A binder for this site has to solve a problem of mixed chemistry. The target, a DUF951 domain-containing protein from Chloroflexota, offers the edge of a beta strand, with backbone groups available for hydrogen bonding and greasy side chains set among charged ones. Covering such a surface means displacing water without stranding the polar groups it surrounded.

The target sequence, which may be one domain of the protein: MSQESTPQEPSVQPGDLVTLRKPHPCGSRQWVVSRIGADIGLTCTGCGRTVLLPRHEFRGKVQHITRRPEG

The starting design, an 83-residue minibinder: SPNMLARIVVIRGRRWVEIYAFDERLGRFVRQIRALYRRVGSSRVKRRARRIFRRRFGQAYAREAEALLEPAWWLLNDEDEQG

The binder's first strand pairs with the target's strand at Thr50 and Leu52, while its second helix lies across target residues including His24, Trp31 and Arg49. Each variant is made from the best design so far and compared with it. All structures and binding effects here are computed predictions, not laboratory measurements.

What happens when binder Leu76, a helix residue resting against the target's Glu57 and Lys61, is swapped to Ile?

Prediction: The variant ranks about the same, and the starting design stays. Ile76 only grazes Lys61, while binder Trp74 picks up contact with target Lys22. The exact fit at position 76 seems to matter little here.

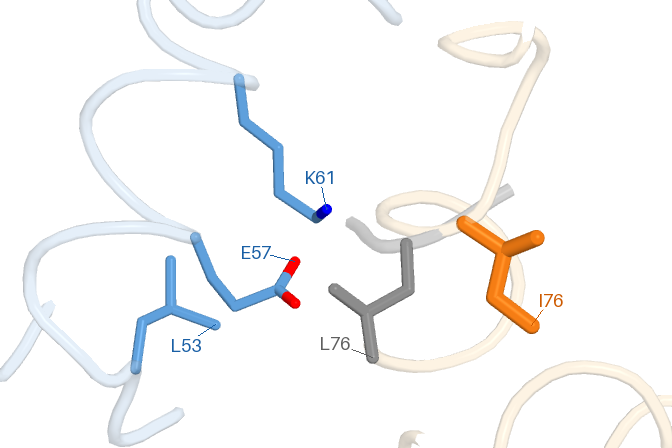
Leu76 to Ile, with the old side chain in gray, the new one in orange, and target residues Leu53, Glu57 and Lys61 in blue. Here and below, any dashes link polar atoms that lie close in one sampled model; the text goes by what most predictions agree on, which may be fewer bonds.

In the same helix, binder Pro71 touches the target's His24. What does Pro71 to Leu do?

Prediction: The swap is predicted to strengthen binding, and it is carried forward. Leu71 keeps His24 and also reaches target Trp31, Arg49 and Val51, while binder Trp74 gains hydrogen bonds to target Lys22 and Pro23. Leucine probably fills space that proline leaves open, and it may suit the helix better too.

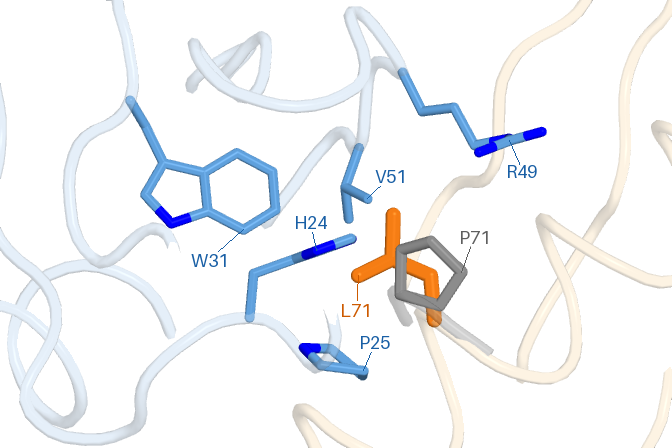
Pro71 to Leu, among target residues His24, Trp31, Arg49 and Val51.

Binder Arg7 forms a salt bridge with target Asp39 and leans on Leu52. Binder Glu64 and Ala67 both touch target Arg49, the glutamate also forming a salt bridge. How do Arg7 to Val, Glu64 to Ile and Ala67 to Leu fare together?

Prediction: The variant ranks far worse, with no reliable placement on the target. Removing the charge pairs is a plausible cause, as is extra bulk at position 67, but their effects cannot be separated.

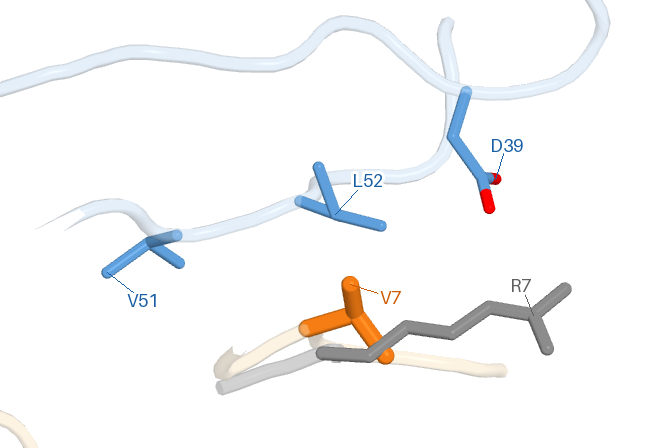
Arg7 to Val, laid onto the earlier design's pose near target Asp39, Val51 and Leu52.

What about Trp74 to Tyr, Leu75 to Arg and Asp78 to Leu? Binder Trp74 lies along the target's loop from Lys22 to Pro25, Leu75 contacts target Trp31 and Val51, and Asp78 brushes Lys22.

Prediction: Computed binding goes down sharply, and no dependable complex emerges. Putting arginine against a nonpolar patch may be costly, although either accompanying swap could contribute.

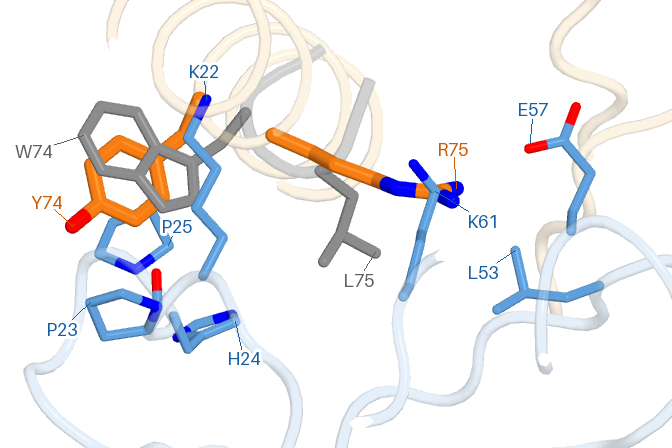
Trp74 to Tyr and Leu75 to Arg, overlaid on the earlier pose with target Lys22 through Pro25, Leu53, Glu57 and Lys61.

Binder Leu68 sits in the helix against the target's Arg49. How does Leu68 to Arg compare?

Prediction: The modelled interaction gets weaker, so leucine stays. Arg68 still lies against Arg49, but binder Glu64 loses its packing there. Repulsion between the neighboring positive charges is the likely reason.

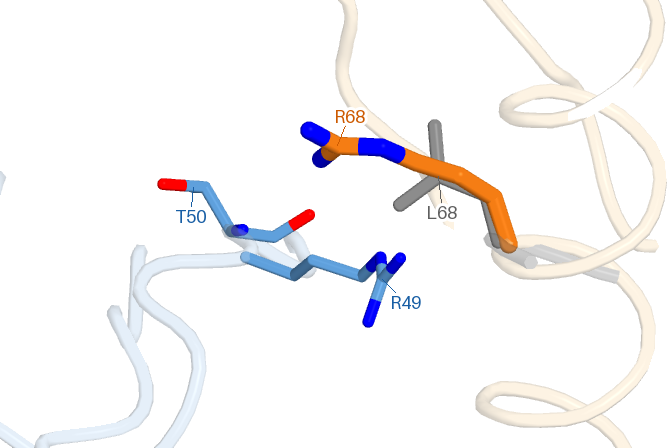
Leu68 to Arg, beside target Arg49 and Thr50.

On the binder's first strand, Leu5 covers the target's Thr50 and Leu52. What follows from Leu5 to Arg?

Prediction: Expected affinity is essentially unchanged, and the swap is not kept. Arg5 holds the same packing, though it comes near the like-charged target Arg35, and binder Asn77 loses a backbone hydrogen bond to target Lys22. Arginine's long hydrocarbon stem can apparently stand in for leucine.

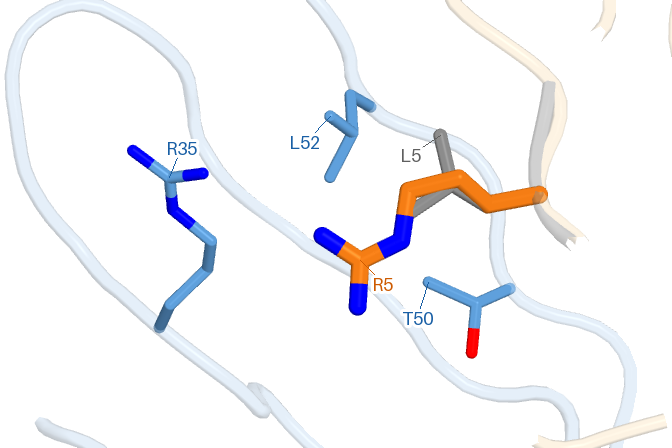
Leu5 to Arg, with target Arg35, Thr50 and Leu52.

In that strand, binder Ala6 pairs its backbone with target Thr50 and Leu52, and Val10 touches target His56 and Glu57. In the helix, Trp74 packs against and hydrogen bonds to the target's Lys22 to Pro25 loop. What comes of Ala6 to Val, Val10 to Ile and Trp74 to Asp?

Prediction: The combination is expected to enhance affinity and becomes the best design so far. Val6 keeps the backbone pairing and adds contact with target Val51, while Ile10 touches only His56. Asp74 gives up the loop packing but retains a backbone hydrogen bond to Lys22. Fuller strand packing or a negative charge near that lysine could explain the gain, but no swap can be credited alone.

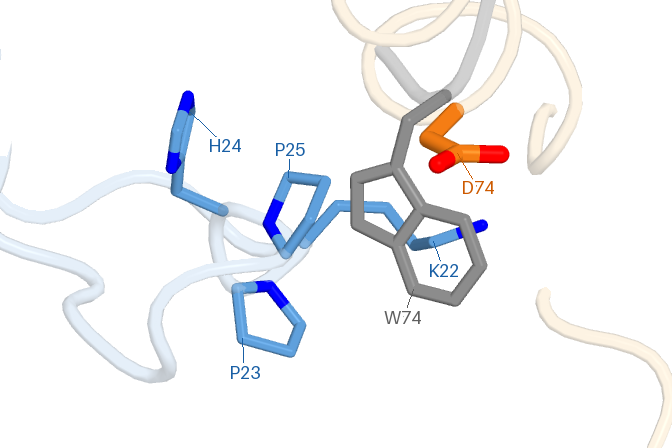
Trp74 to Asp, alongside target Lys22, Pro23, His24 and Pro25.

Binder Glu64 lies against the target's Arg49 and forms a salt bridge with it. What is the effect of Glu64 to Arg?

Prediction: This swap is predicted to weaken binding greatly. Arg64 still touches Arg49, but an attractive pair has become a pair of like charges. Since the contact survives, charge is probably what matters.

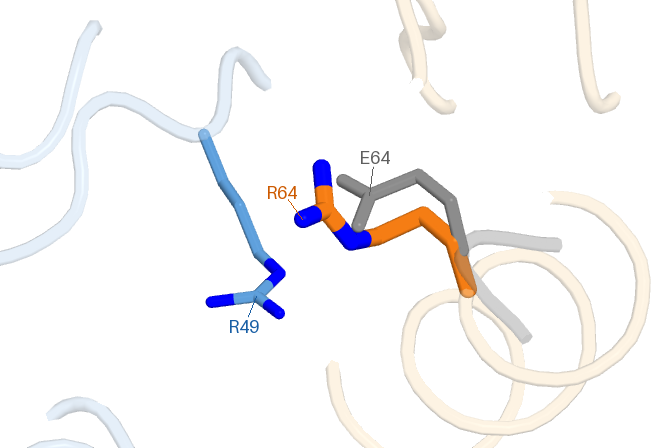
Glu64 to Arg, next to target Arg49.

Binder Asp74 hydrogen bonds to the target's Lys22 through its backbone. Does Asp74 to Ser make a difference?

Prediction: It ranks far worse, and the binder's position becomes uncertain. Serine has the same backbone groups, so the hydrogen bond does not explain this. Aspartate's charge may help near Lys22, although the earlier designs dock with a neutral, much larger tryptophan here.

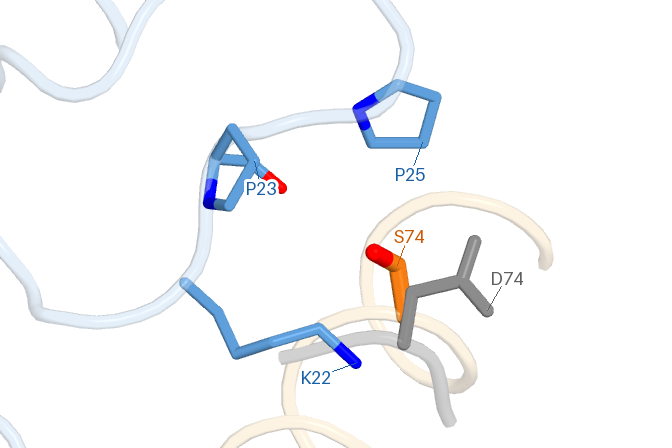
Asp74 to Ser, placed on the earlier pose near target Lys22, Pro23 and Pro25.

How does the binder respond to Val6 to Ala, Ile10 to Arg and Leu71 to Ile? Val6 pairs with the target strand and touches its Val51, Ile10 meets target His56, and Leu71 contacts target His24, Trp31 and Arg49.

Prediction: Computed binding goes down. Ala6 keeps the backbone pairing but loses Val51, Arg10 scarcely reaches His56, and Ile71 retains leucine's partners. Binder Ala67 gains contact with Arg49, while Leu75 and Leu76 lose target Leu20 and Lys61, respectively. Looser packing overall may be responsible, with no single swap isolated.

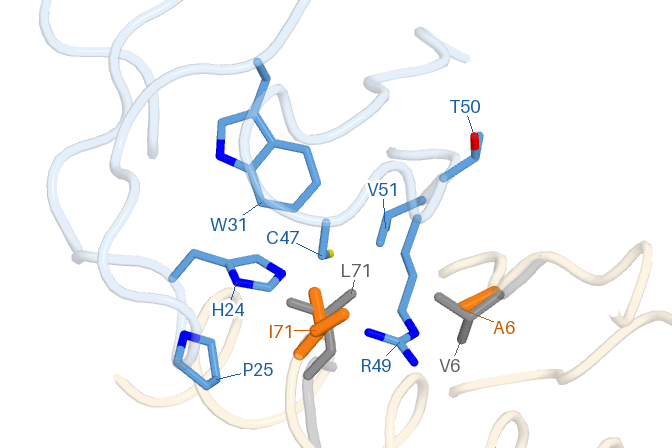
Leu71 to Ile and Val6 to Ala, with target residues including His24, Trp31, Arg49 and Val51.

Binder Ile8 pairs its backbone with target Leu52 and rests on Leu53 and Pro54. Binder Ile10 and Leu76 touch target His56 and Lys61, respectively. Where do Ile8 to Leu, Ile10 to Phe and Leu76 to Ile lead?

Prediction: The modelled interaction gets much weaker, with no trustworthy docking arrangement. Leu76 to Ile alone makes little difference in the starting design, so suspicion falls on the strand swaps. Both remove a beta-branched side chain, a shape that tends to favor strands.

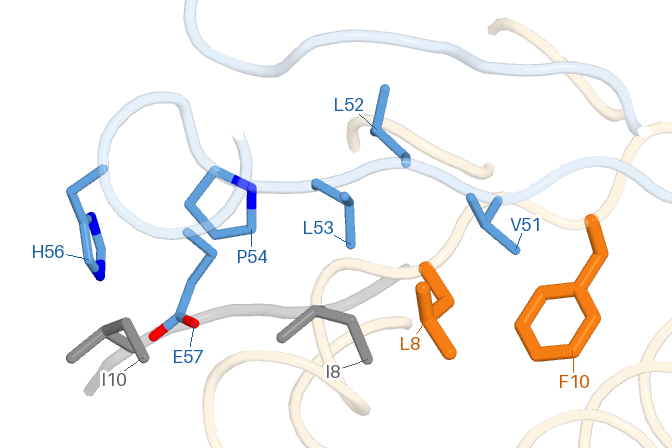
Ile8 to Leu and Ile10 to Phe, with target Val51 through Pro54, His56 and Glu57.

What if Leu5 to Gln, Arg7 to Gln and Leu71 to Ala come together? Binder Leu5 covers target Thr50 and Leu52, Arg7 meets target Asp39 and Leu52, and Leu71 sits among target His24, Trp31 and Arg49.

Prediction: The set is expected to reduce affinity substantially, and the binder cannot be placed with confidence. It removes a salt-bridging charge and nonpolar surface from both strand and helix, any of which might account for the drop.

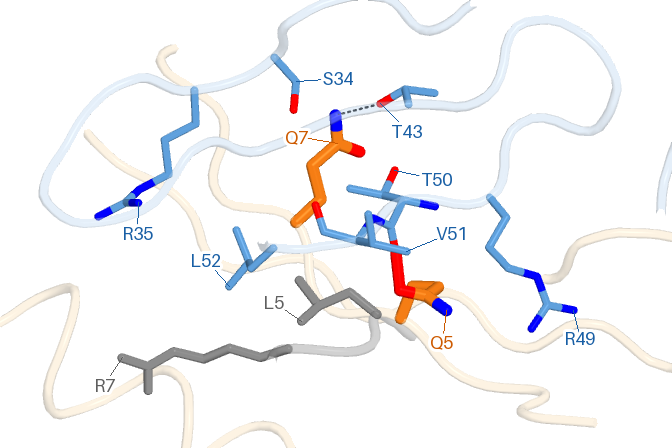
Leu5 to Gln and Arg7 to Gln, with target residues including Arg35, Thr50 and Leu52.

Binder Arg7 touches target Leu52 and forms a salt bridge with Asp39, while Arg15, on the second strand, forms one with target Glu57. Binder Leu75 contacts target Leu20 and Val51. What do Arg7 to Val, Arg15 to Glu and Leu75 to Ser produce?

Prediction: The variant ranks far worse and has no convincing bound structure. Glu15 would face another acid, Val7 cannot pair with a charge, and Ser75 would offer little to a greasy patch. Each is a possible cause.

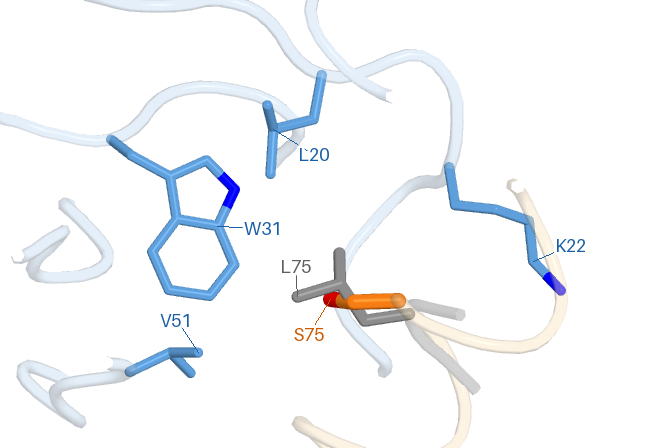
Leu75 to Ser, superimposed on the earlier pose with target Leu20, Lys22, Trp31 and Val51.

Binder Leu75 rests on the target's Leu20 and Val51, whereas Glu79 and Glu81, in the binder's tail, make no lasting contact. How do Leu75 to Ile, Glu79 to Gln and Glu81 to Ala fare?

Prediction: Computed binding goes down steeply. Ile75 keeps Val51 but trades Leu20 for target Trp31 and Leu53, and the tail positions still have no steady partner. The contacts offer no clear explanation. Either the altered fit or the loss of negative charge near a site rich in basic residues could matter.

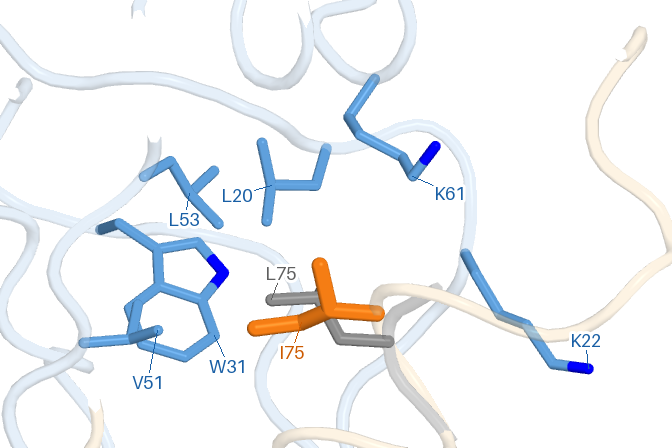
Leu75 to Ile, among target residues including Leu20, Trp31, Val51 and Leu53.

Just past the helix, binder Asp78 forms a salt bridge with the target's Lys61. What does Asp78 to Glu change?

Prediction: The modelled interaction is about as strong as before, and aspartate stays. Glu78 loses the bridge and only skims target Lys22, while binder Leu71 loses contact with target Arg49. This particular salt bridge seems dispensable, at least while the negative charge remains.

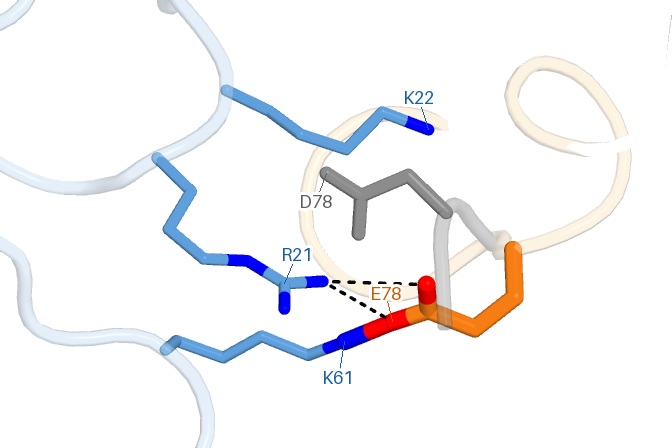
Asp78 to Glu, near target Arg21, Lys22 and Lys61.

Further along the binder's tail, Glu81 has no steady partner on the target. What happens with Glu81 to Gln?

Prediction: The variant ranks about level and is not adopted. Gln81 makes no lasting contact either, which suggests that this charge alone contributes little.

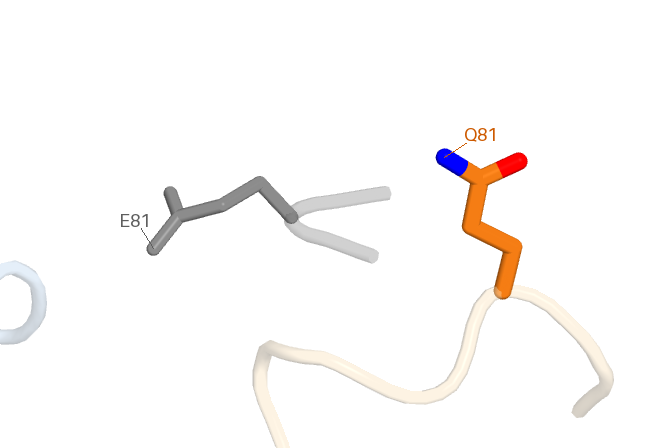
Glu81 to Gln, with the old binder laid onto the new pose and no target residue close enough to draw.

Binder Leu68 leans on the target's Arg49. How does Leu68 to Tyr turn out?

Prediction: Computed binding holds roughly steady, so leucine remains. Tyr68 keeps the Arg49 contact and adds a hydrogen bond to the backbone of target Thr50. That bond may do little more than replace one to water.

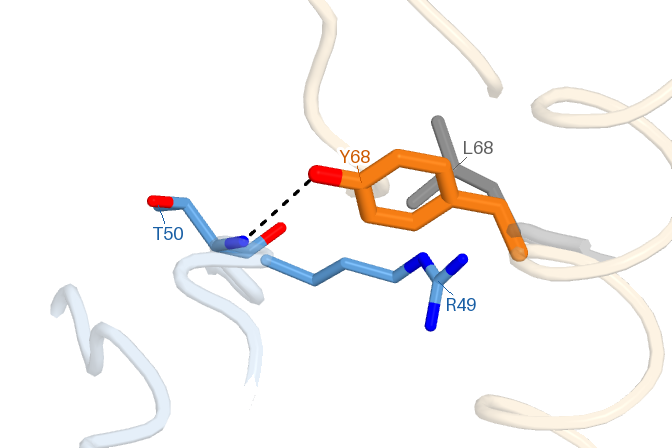
Leu68 to Tyr, beside target Arg49 and Thr50.

What is the result of Leu5 to Ala, at the binder strand position that covers target Thr50 and Leu52?

Prediction: The swap is predicted to weaken binding markedly. Ala5 hardly reaches Thr50, loses Leu52, and the binder shifts on the target. Given that arginine is tolerated, this position probably needs a side chain long enough to cover both residues.

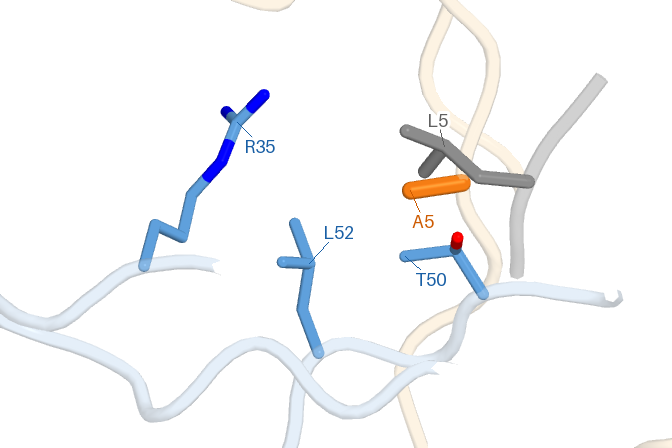
Leu5 to Ala, with target Arg35, Thr50 and Leu52.

Binder Ala67, in the helix, makes only glancing contact with the target's Arg49. What does Ala67 to Ile bring?

Prediction: The variant ranks far worse, and its bound position is unresolved. A bulky, branched side chain may crowd Arg49 or unsettle the helix. Crowding would also fit the earlier variant containing Leu67, although that one carries other swaps.

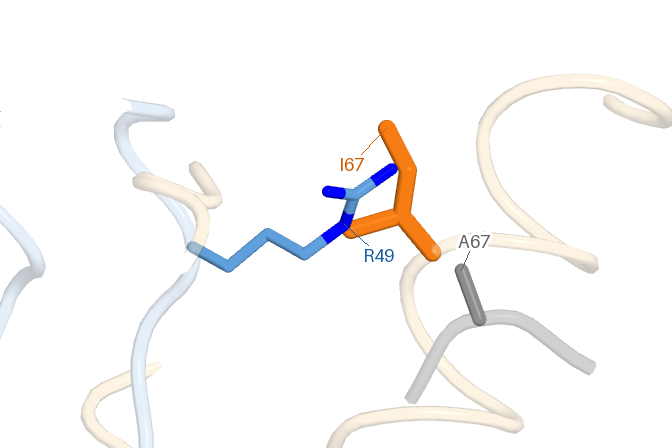
Ala67 to Ile, laid onto the earlier pose beside target Arg49.

The best design overall carries Pro71 to Leu together with Ala6 to Val, Val10 to Ile and Trp74 to Asp. It ranks far better than the start, and its interface is predicted with confidence.

Its sequence: SPNMLVRIVIIRGRRWVEIYAFDERLGRFVRQIRALYRRVGSSRVKRRARRIFRRRFGQAYAREAEALLELAWDLLNDEDEQG

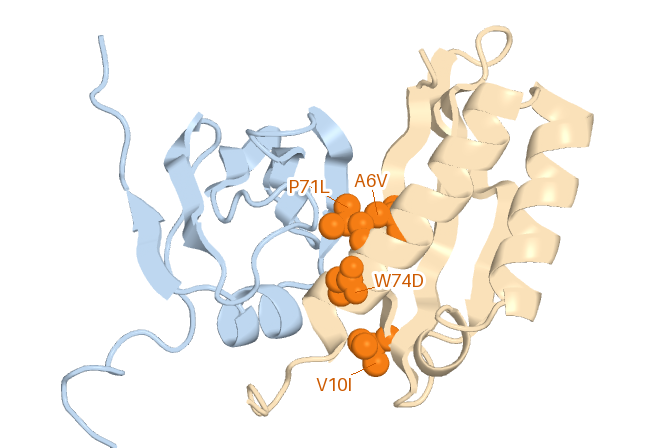
The whole final complex, with the target in pale blue, the binder in pale orange, and side chains that differ from the start as orange spheres.

The predictions favor a binder that pairs a strand with the target's Thr50 and Leu52, through the backbone of binder positions 6 and 8, and covers the nearby side chains. Position 5 needs reach, which leucine or arginine supplies. The best design has beta-branched Val6, Ile8 and Ile10, with Arg7 and Arg15 facing target Asp39 and Glu57, though the evidence for these comes only from combined swaps.

On the binder's helix, the predictions favor leucine at 71 against target His24 and Trp31, and aspartate over serine at 74 near target Lys22. Leucine at 75, over target Leu20 and Val51, also looks worth keeping, though it is never changed alone. Around target Arg49, they favor an acid at binder position 64, a small residue at 67, and an uncharged packing residue such as leucine or tyrosine at 68. The clearest things to avoid are positive charge beside Arg49, added bulk at 67 and a short side chain at 5.